# Nanobody variants against DNA polymerase III subunit psi

The nanobody covered a largely helical surface of DNA polymerase III subunit psi from Enterobacteriaceae. Two helical stretches, distant in sequence, presented a mix of charged and nonpolar side chains, and the loops following them extended the site. All structures and outcomes described here came from computational prediction, and none was measured in an experiment.

Target sequence: MQGEIAIAIPAHVRLVMVANDLPALTDPLVSDVLRALTVSPDQVLQLTPEKIAMLPQGSRCNSWRLGTDEPLSLEGAQVASPALTELRANPTARAALWQQICTYEHDFFPRND

Starting nanobody: EVQLVESGGRLVRTGGSLRLSCAASGFTSSTIFYGWFRQAPGKEREVVAAIFSITGLTTHASFVKGRFTISRDNAKNTVYLQMNSLKPEDTAVYYCAARAFRNGNPNGAKNYWGQGTQVTVSS

Structure prediction before any mutation:
Amino acid sequence: MQGEIAIAIPAHVRLVMVANDLPALTDPLVSDVLRALTVSPDQVLQLTPEKIAMLPQGSRCNSWRLGTDEPLSLEGAQVASPALTELRANPTARAALWQQICTYEHDFFPRND
Amino acid sequence: EVQLVESGGRLVRTGGSLRLSCAASGFTSSTIFYGWFRQAPGKEREVVAAIFSITGLTTHASFVKGRFTISRDNAKNTVYLQMNSLKPEDTAVYYCAARAFRNGNPNGAKNYWGQGTQVTVSS
Repeated sequence: MQGEIAIAIPAHVRLVMVANDLPALTDPLVSDVLRALTVSPDQVLQLTPEKIAMLPQGSRCNSWRLGTDEPLSLEGAQVASPALTELRANPTARAALWQQICTYEHDFFPRND
Repeated sequence: EVQLVESGGRLVRTGGSLRLSCAASGFTSSTIFYGWFRQAPGKEREVVAAIFSITGLTTHASFVKGRFTISRDNAKNTVYLQMNSLKPEDTAVYYCAARAFRNGNPNGAKNYWGQGTQVTVSS
């Protein structure tokens, strides 16, 4: 598997979402977080942890990982939370995610002046 | 123009209750969430509670557990923080915060902060 075809992050992608069980991008809680990160669903690349390892070394994209170990090879701004089911049930987990997002006083992406 | 104006901060005794209000104006349909942060002298600003606009789900920091409740009155564009069982360690300046798209631009969100309201909890 590895080394057969390397995957790359398409140019339109602004967020890599990493989870073992990838959520629907139409989920209302996912939508709230994507809006907070200033990302539309069509700018998201959803990958499992195995697929993250297939990215070229030094790949750069902002990321949100849910319920997984920290990705080590992806550069850029990162936010982390538990899996979506726990995030929905646990207001403290949501507060921790919100605090991470708020450390970016500007959006994740360059402004269009 | 976007404005957040806090009110309700005052001196209360340990075990007391207090409700903070935040009047939000100038926000259109671009608001992503509203919330409360606090900052004690010499400490970093920390999240207290927030409410997300699509789901209406609330959040709260672990130190809050059961004592504070965030709510929103959409008709009045006002966010409240009900604080019960106050402790001296809750003494801080409380800031209303919002994250919203600037001028309806979906690619440009910004954090907005109020000027803060002082809450002091005495022994």

Residues are numbered sequentially along each chain, without an antibody numbering scheme. In the starting model, the binder loops CDR1 and CDR2 met the target helix spanning P28 to A36. CDR2 and the framework lay against the target helix spanning P91 to C102, while CDR3 reached the target loop from Y104 to D107. Each candidate carried mutations in the binder and was compared with the reference, the best design up to that point, from which it was made.

## CDR1 and CDR3 around target R35 and D107

T31I+G108S was predicted to stabilize the complex substantially. In CDR1, T31 had formed a backbone hydrogen bond with target R35, whereas I31 only grazed that residue. In CDR3, G108 had made marginal contact with target T38 and D107, and S108 formed a hydrogen bond to D107. A small hydroxyl group suits a carboxylate partner, making the serine a plausible source of the gain, but neither mutation was tested alone. Both were carried forward.

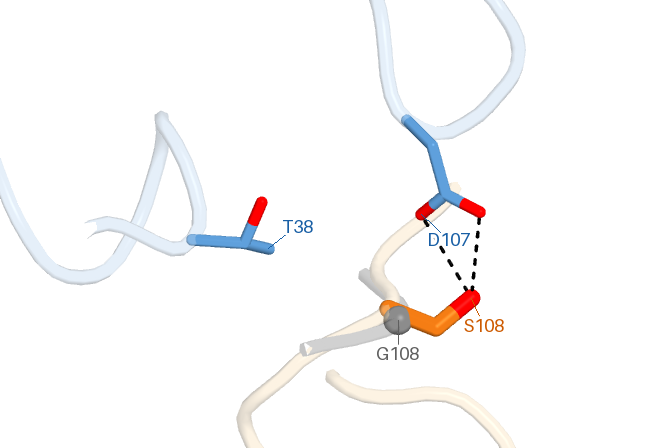
G108S beside target T38 and D107, with the old side chain in gray, the new one in orange and target residues in blue. Here and below, any dashes link polar atoms that lie close in one sampled model; the description keeps to bonds found in a majority of the models.

I54W+R99V was predicted to be severely damaging. Binder I54 had rested against target R35, while binder R99 had packed against target A36 and I101 and hydrogen-bonded to the backbone of A36 and Y104. The candidate could not be placed reliably on the target. A valine side chain has neither the reach nor the donors of arginine, and tryptophan may have crowded the helix, but the two effects could not be separated. Neither mutation was kept.

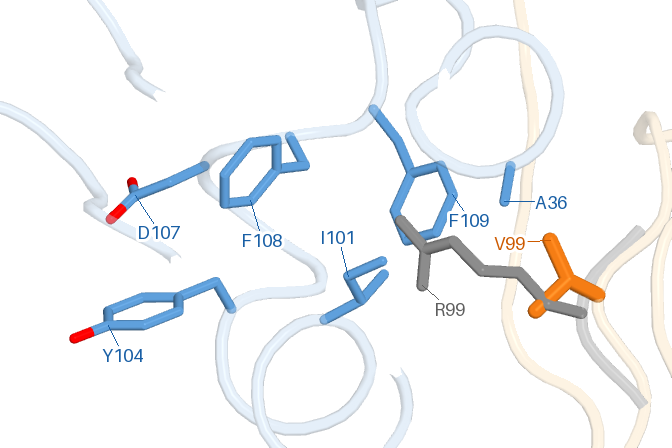
R99V among target residues including A36, I101, Y104 and D107.

K110Y was expected to reduce affinity sharply and was discarded. In the reference, this CDR3 lysine lay against target H106; with tyrosine, the model gave no dependable binding arrangement. A rigid ring may have fitted poorly where a flexible chain had been, although there were no new contacts to confirm this.

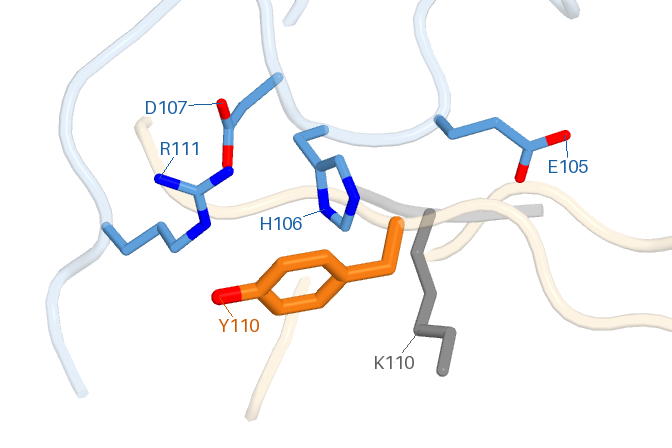
K110Y with target E105, H106, D107 and R111.

For I32R, the prediction was a strongly destabilized complex. The CDR1 isoleucine had packed against target R35 and A36, and its replacement left the binder's position uncertain. A likely reason was that a nonpolar contact had been exchanged for a positive charge beside the target's own arginine. Isoleucine was retained.

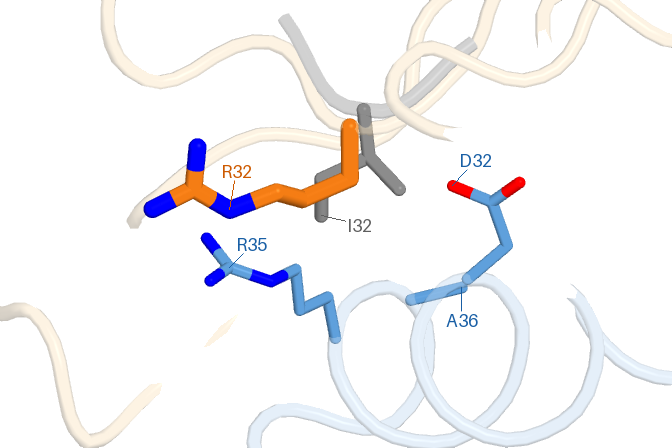
I32R with target D32, R35 and A36.

## CDR2 along the helix bearing target D32

T55S was expected to enhance affinity greatly. Binder T55 had touched target P28 and hydrogen-bonded to D32. Serine preserved both interactions, adding contact with target L29 and a backbone hydrogen bond to D32. Its neighbors also engaged: binder F52 reached target L29, binder I54 reached target P28, and binder S53 gained a backbone hydrogen bond to target D32.

Removing the methyl group while keeping the hydroxyl apparently let CDR2 settle closer to the helix. Although binder F33 and F101 lost contact with target C102 and T38, respectively, this candidate became the reference.

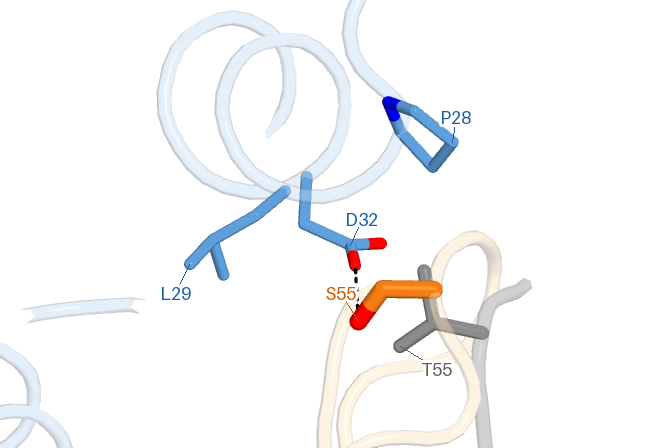
T55S with target P28, L29 and D32.

S53D was predicted to be advantageous. Aspartate kept the serine's backbone hydrogen bond to target D32 and added a salt bridge to target R35. Binder S30 also gained a hydrogen bond to that arginine, while binder I54 stopped packing against target D32. Pairing with the positive charge probably outweighed any cost of bringing an acid near D32. The mutation joined T31I, G108S and T55S in the reference.

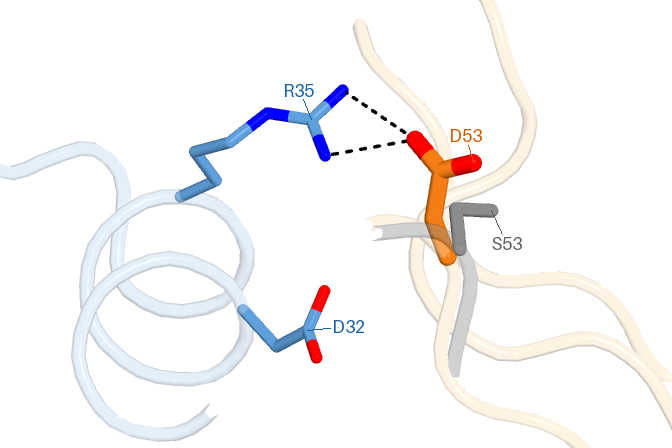
S53D with target D32 and R35.

## CDR3 and the helix ends

A109Y was predicted to destabilize the complex severely. Binder A109 had held target D107 through backbone hydrogen bonds, one of them between the two main chains. No trustworthy placement emerged for the tyrosine variant, which was dropped. Such a close backbone approach may have left too little room for an aromatic ring.

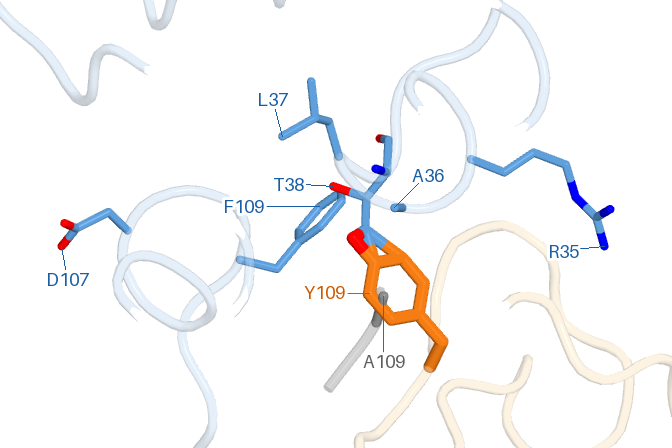
A109Y with target R35 to T38, D107 and F109.

With N111M, a large reduction in affinity was expected. Methionine preserved the packing against target C102 and E105 and the main-chain hydrogen bond with E105. It lost the asparagine's side-chain hydrogen bonds to E105 and the C102 backbone, and some contacts elsewhere also disappeared, including that of binder F33 with target I101. The position appeared to need the polar amide, so asparagine stayed.

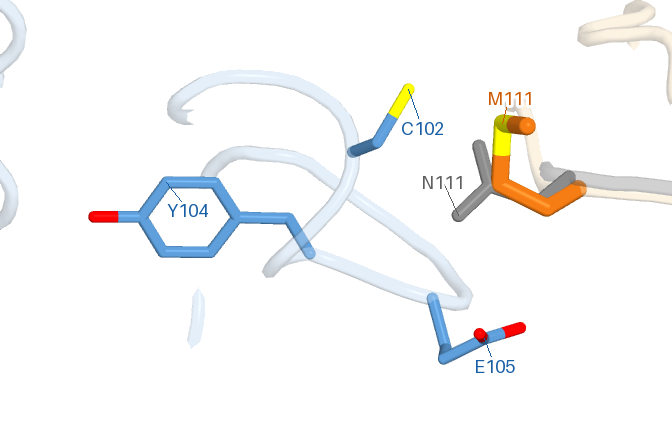
N111M with target C102, Y104 and E105.

F101E was predicted to be highly damaging. Binder F101 had lain against target R35, but glutamate found no lasting partner on the target despite its complementary charge. Binder R99 also lost its hydrogen bond to the target D107 backbone, although binder R102 gained one to target H106. An aromatic face against the arginine seemed more useful here than an acid, and the reference was unchanged.

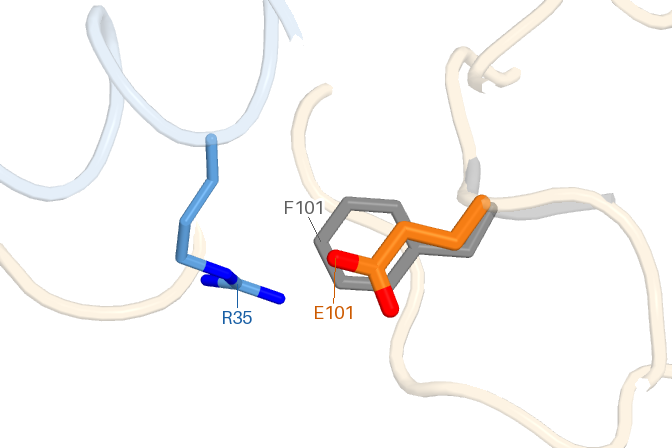
F101E with target R35.

## Packing around target W98 and R94

F33A+L57F was predicted to be tolerated, with no appreciable change. Binder F33 had contacted target D32, A36, W98 and I101, of which alanine reached only W98. At binder position 57, phenylalanine met the same target residues as leucine: L29, R88 and R94. The pair alone could not show whether both mutations were neutral or offset each other, and it was not adopted.

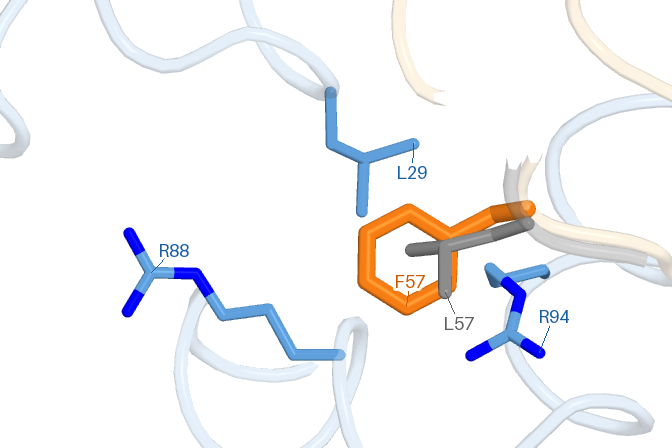
L57F, from the paired mutations, with target L29, R88 and R94.

R99M was expected to reduce affinity markedly. The binder's arginine had hydrogen-bonded to the backbone of target A36, Y104 and D107 while packing against A36, W98 and I101. Methionine only brushed target A36 and T38, and the binder shifted, bringing its N107 into hydrogen bonds with target Q43 and the T38 backbone. A long nonpolar chain thus seemed unable to replace a guanidinium group that linked separate parts of the target. Arginine was kept.

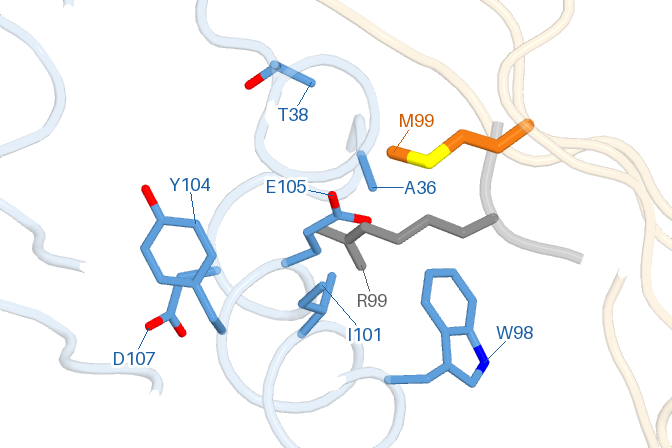
R99M among target residues including A36, W98, I101, Y104 and D107.

L57F alone left the predicted stability essentially unchanged. The ring took over the leucine's contacts with target L29, R88 and R94 without finding further partners, suggesting that the extra bulk was accommodated but unneeded. The reference kept leucine.

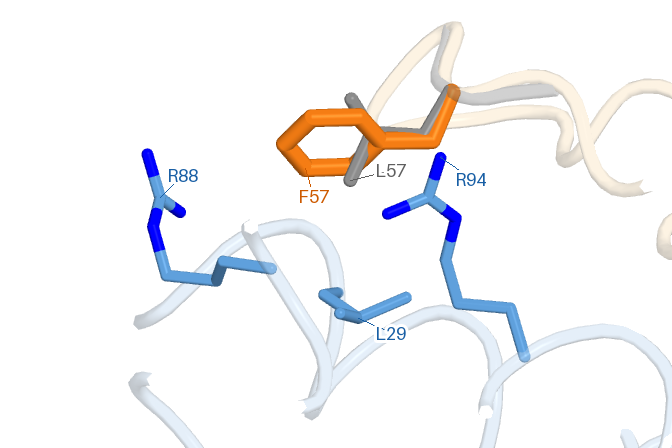
L57F with target L29, R88 and R94.

F33A alone was predicted to be tolerated, without benefit. Alanine again touched only target W98, giving up D32, A36 and I101, and binder V47 lost its contact with W98. The contacts did not explain why so much packing could be removed at so little cost. The mutation was not carried forward, but it indicated that both halves of the earlier pair were roughly neutral.

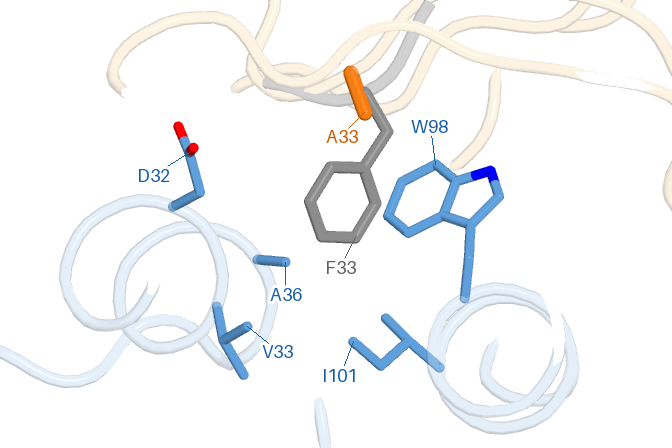
F33A with target D32, V33, A36, W98 and I101.

For A98Y, a large destabilization was predicted. Neither side chain at this binder position made persistent contact with the target, so the effect was probably indirect. Adjacent binder R99 switched a hydrogen bond from the backbone of target D107 to that of H106, and binder N111 and S30 lost hydrogen bonds to target E105 and R35, respectively. A bulky ring at the base of CDR3 may have distorted the loop. Alanine remained in place.

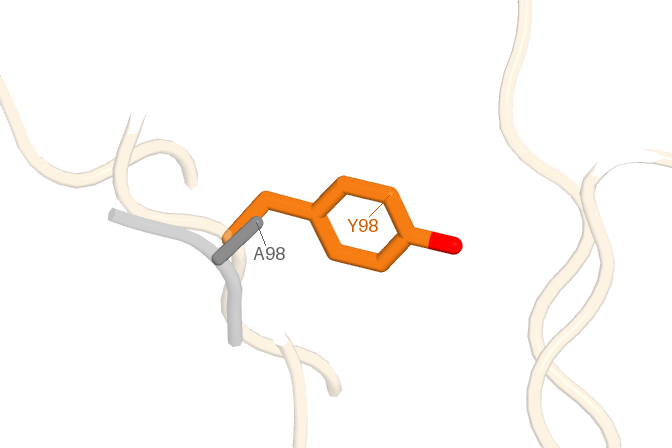
A98Y, with no target residue near enough to be drawn.

L57Y was expected to leave affinity about the same. Tyrosine lay against target L29, R88 and R94 as leucine had, and its hydroxyl gained no hydrogen bond to the target. This patch appeared to accept aliphatic and aromatic side chains alike, and the reference stood.

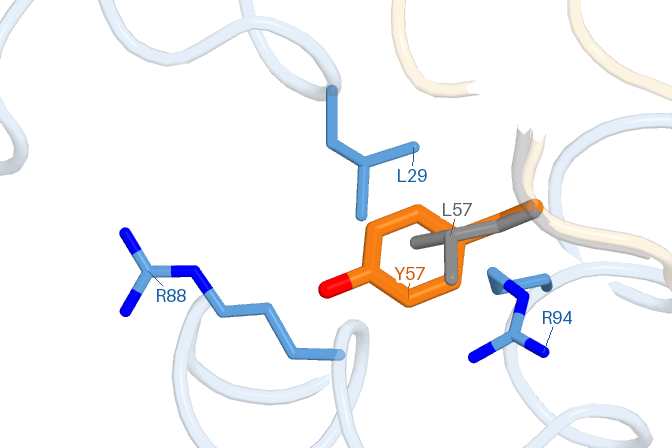
L57Y with target L29, R88 and R94.

F33D was predicted to be strongly damaging and was rejected. Aspartate touched target W98 and hydrogen-bonded to it, but lacked the ring's contacts with target D32, A36 and I101. The binder's framework residues F37 and V47 also lost contact with target C102 and A95, respectively. Because alanine had been tolerated, loss of the ring was an insufficient explanation. More probably, a negative charge was costly in a largely nonpolar site beside target D32.

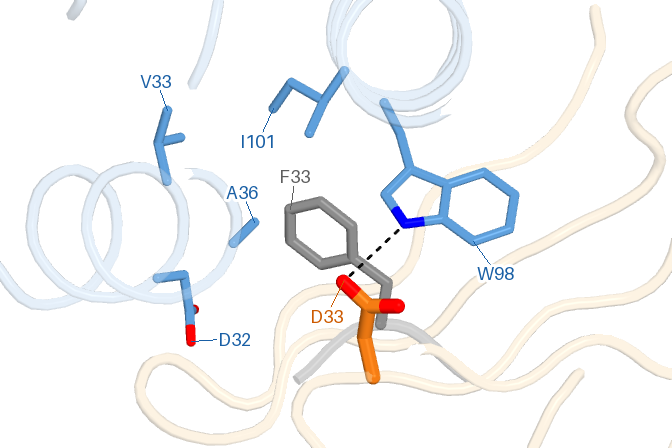
F33D with target D32, V33, A36, W98 and I101.

## Backbone contacts with target D107 and D32

A109V was predicted to be neutral and was not adopted. Valine retained the alanine's backbone hydrogen bonds with target D107 and added packing against target T38 and D107, to no evident advantage. Together with A109Y, this suggested room for a small branched side chain but not for a large ring.

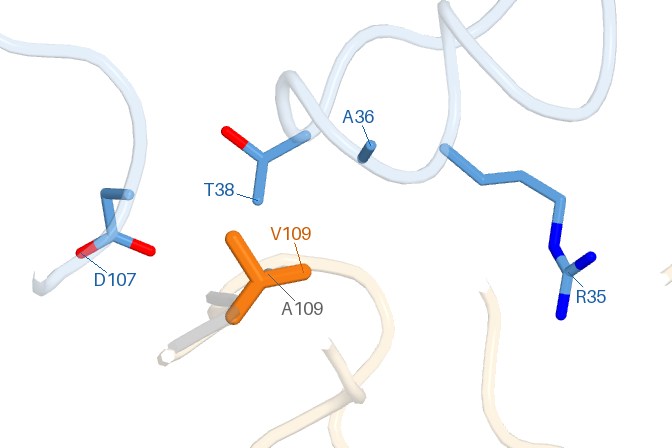
A109V with target R35, A36, T38 and D107.

With D53P, affinity was expected to fall steeply. Proline made only glancing contact with target D32, losing both the backbone hydrogen bond to it and the salt bridge to target R35. The hydrogen bond from binder S30 to R35 also disappeared. Proline has no charge or backbone NH and restricts loop geometry, any of which could have contributed. Aspartate was retained.

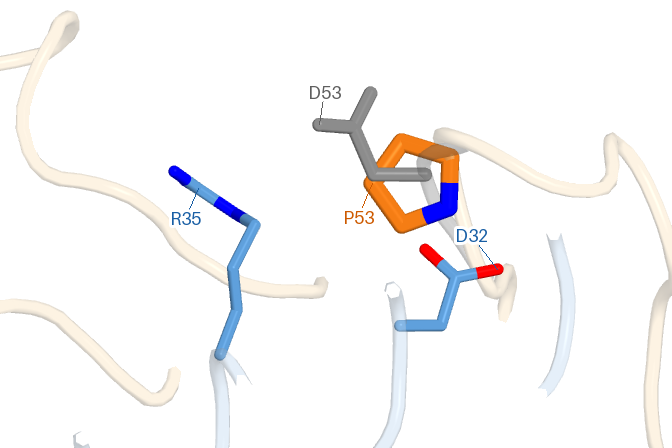
D53P with target D32 and R35.

I54V was predicted to be tolerated, with little effect either way. The shorter side chain lost contact with target S31 but still packed against P28 and R35, and the backbone hydrogen bond to target D32 persisted. The contact with S31 therefore seemed dispensable. The reference kept isoleucine.

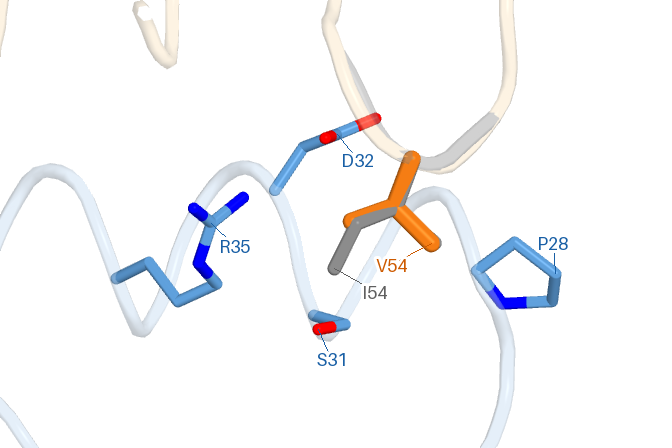
I54V with target P28, S31, D32 and R35.

## The interface as a whole

The best design carried T31I+S53D+T55S+G108S and was predicted to form a far more stable complex than the starting nanobody.

Final sequence: EVQLVESGGRLVRTGGSLRLSCAASGFTSSIIFYGWFRQAPGKEREVVAAIFDISGLTTHASFVKGRFTISRDNAKNTVYLQMNSLKPEDTAVYYCAARAFRNGNPNSAKNYWGQGTQVTVSS

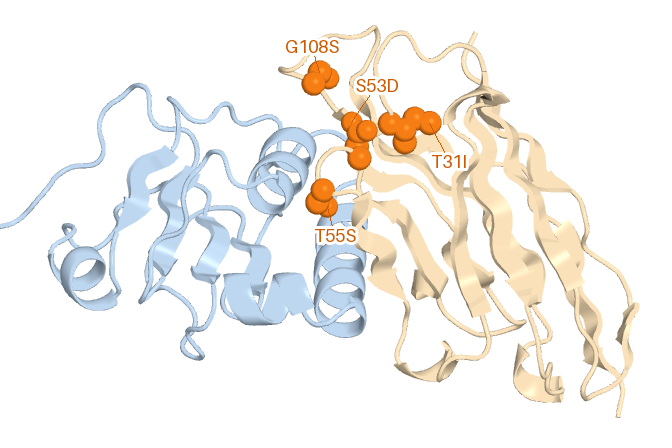
The final complex, with the target in pale blue, the binder in pale orange and side chains that differ from the start as orange spheres.

Along the helix bearing target D32 and R35, the predictions favored small polar side chains in CDR2: serine over threonine at binder position 55, bonded to D32, and aspartate at 53, paired with R35 and with its backbone free to bond to D32. They also favored nonpolar packing against R35 from binder I32, F101 and either isoleucine or valine at 54.

Around target C102 to D107, the preferred binder kept R99 and N111, whose side chains hydrogen-bonded to the target backbone, along with lysine at 110 and alanine or valine at 109. Binder S108 added a hydrogen bond to target D107, although its benefit was seen only together with T31I. Binder position 57 accepted leucine, phenylalanine or tyrosine, and position 33 accepted phenylalanine or alanine. The framework contacts were not tested by mutation.

The predictions argued against tyrosine at binder positions 98, 109 and 110, proline at 53, and methionine in place of the polar side chains at 99 and 111. They also disfavored arginine at 32, aspartate at 33 and glutamate at 101. An added charge was favored only where it formed a salt bridge in the model; lying near an opposite charge on the target was not enough.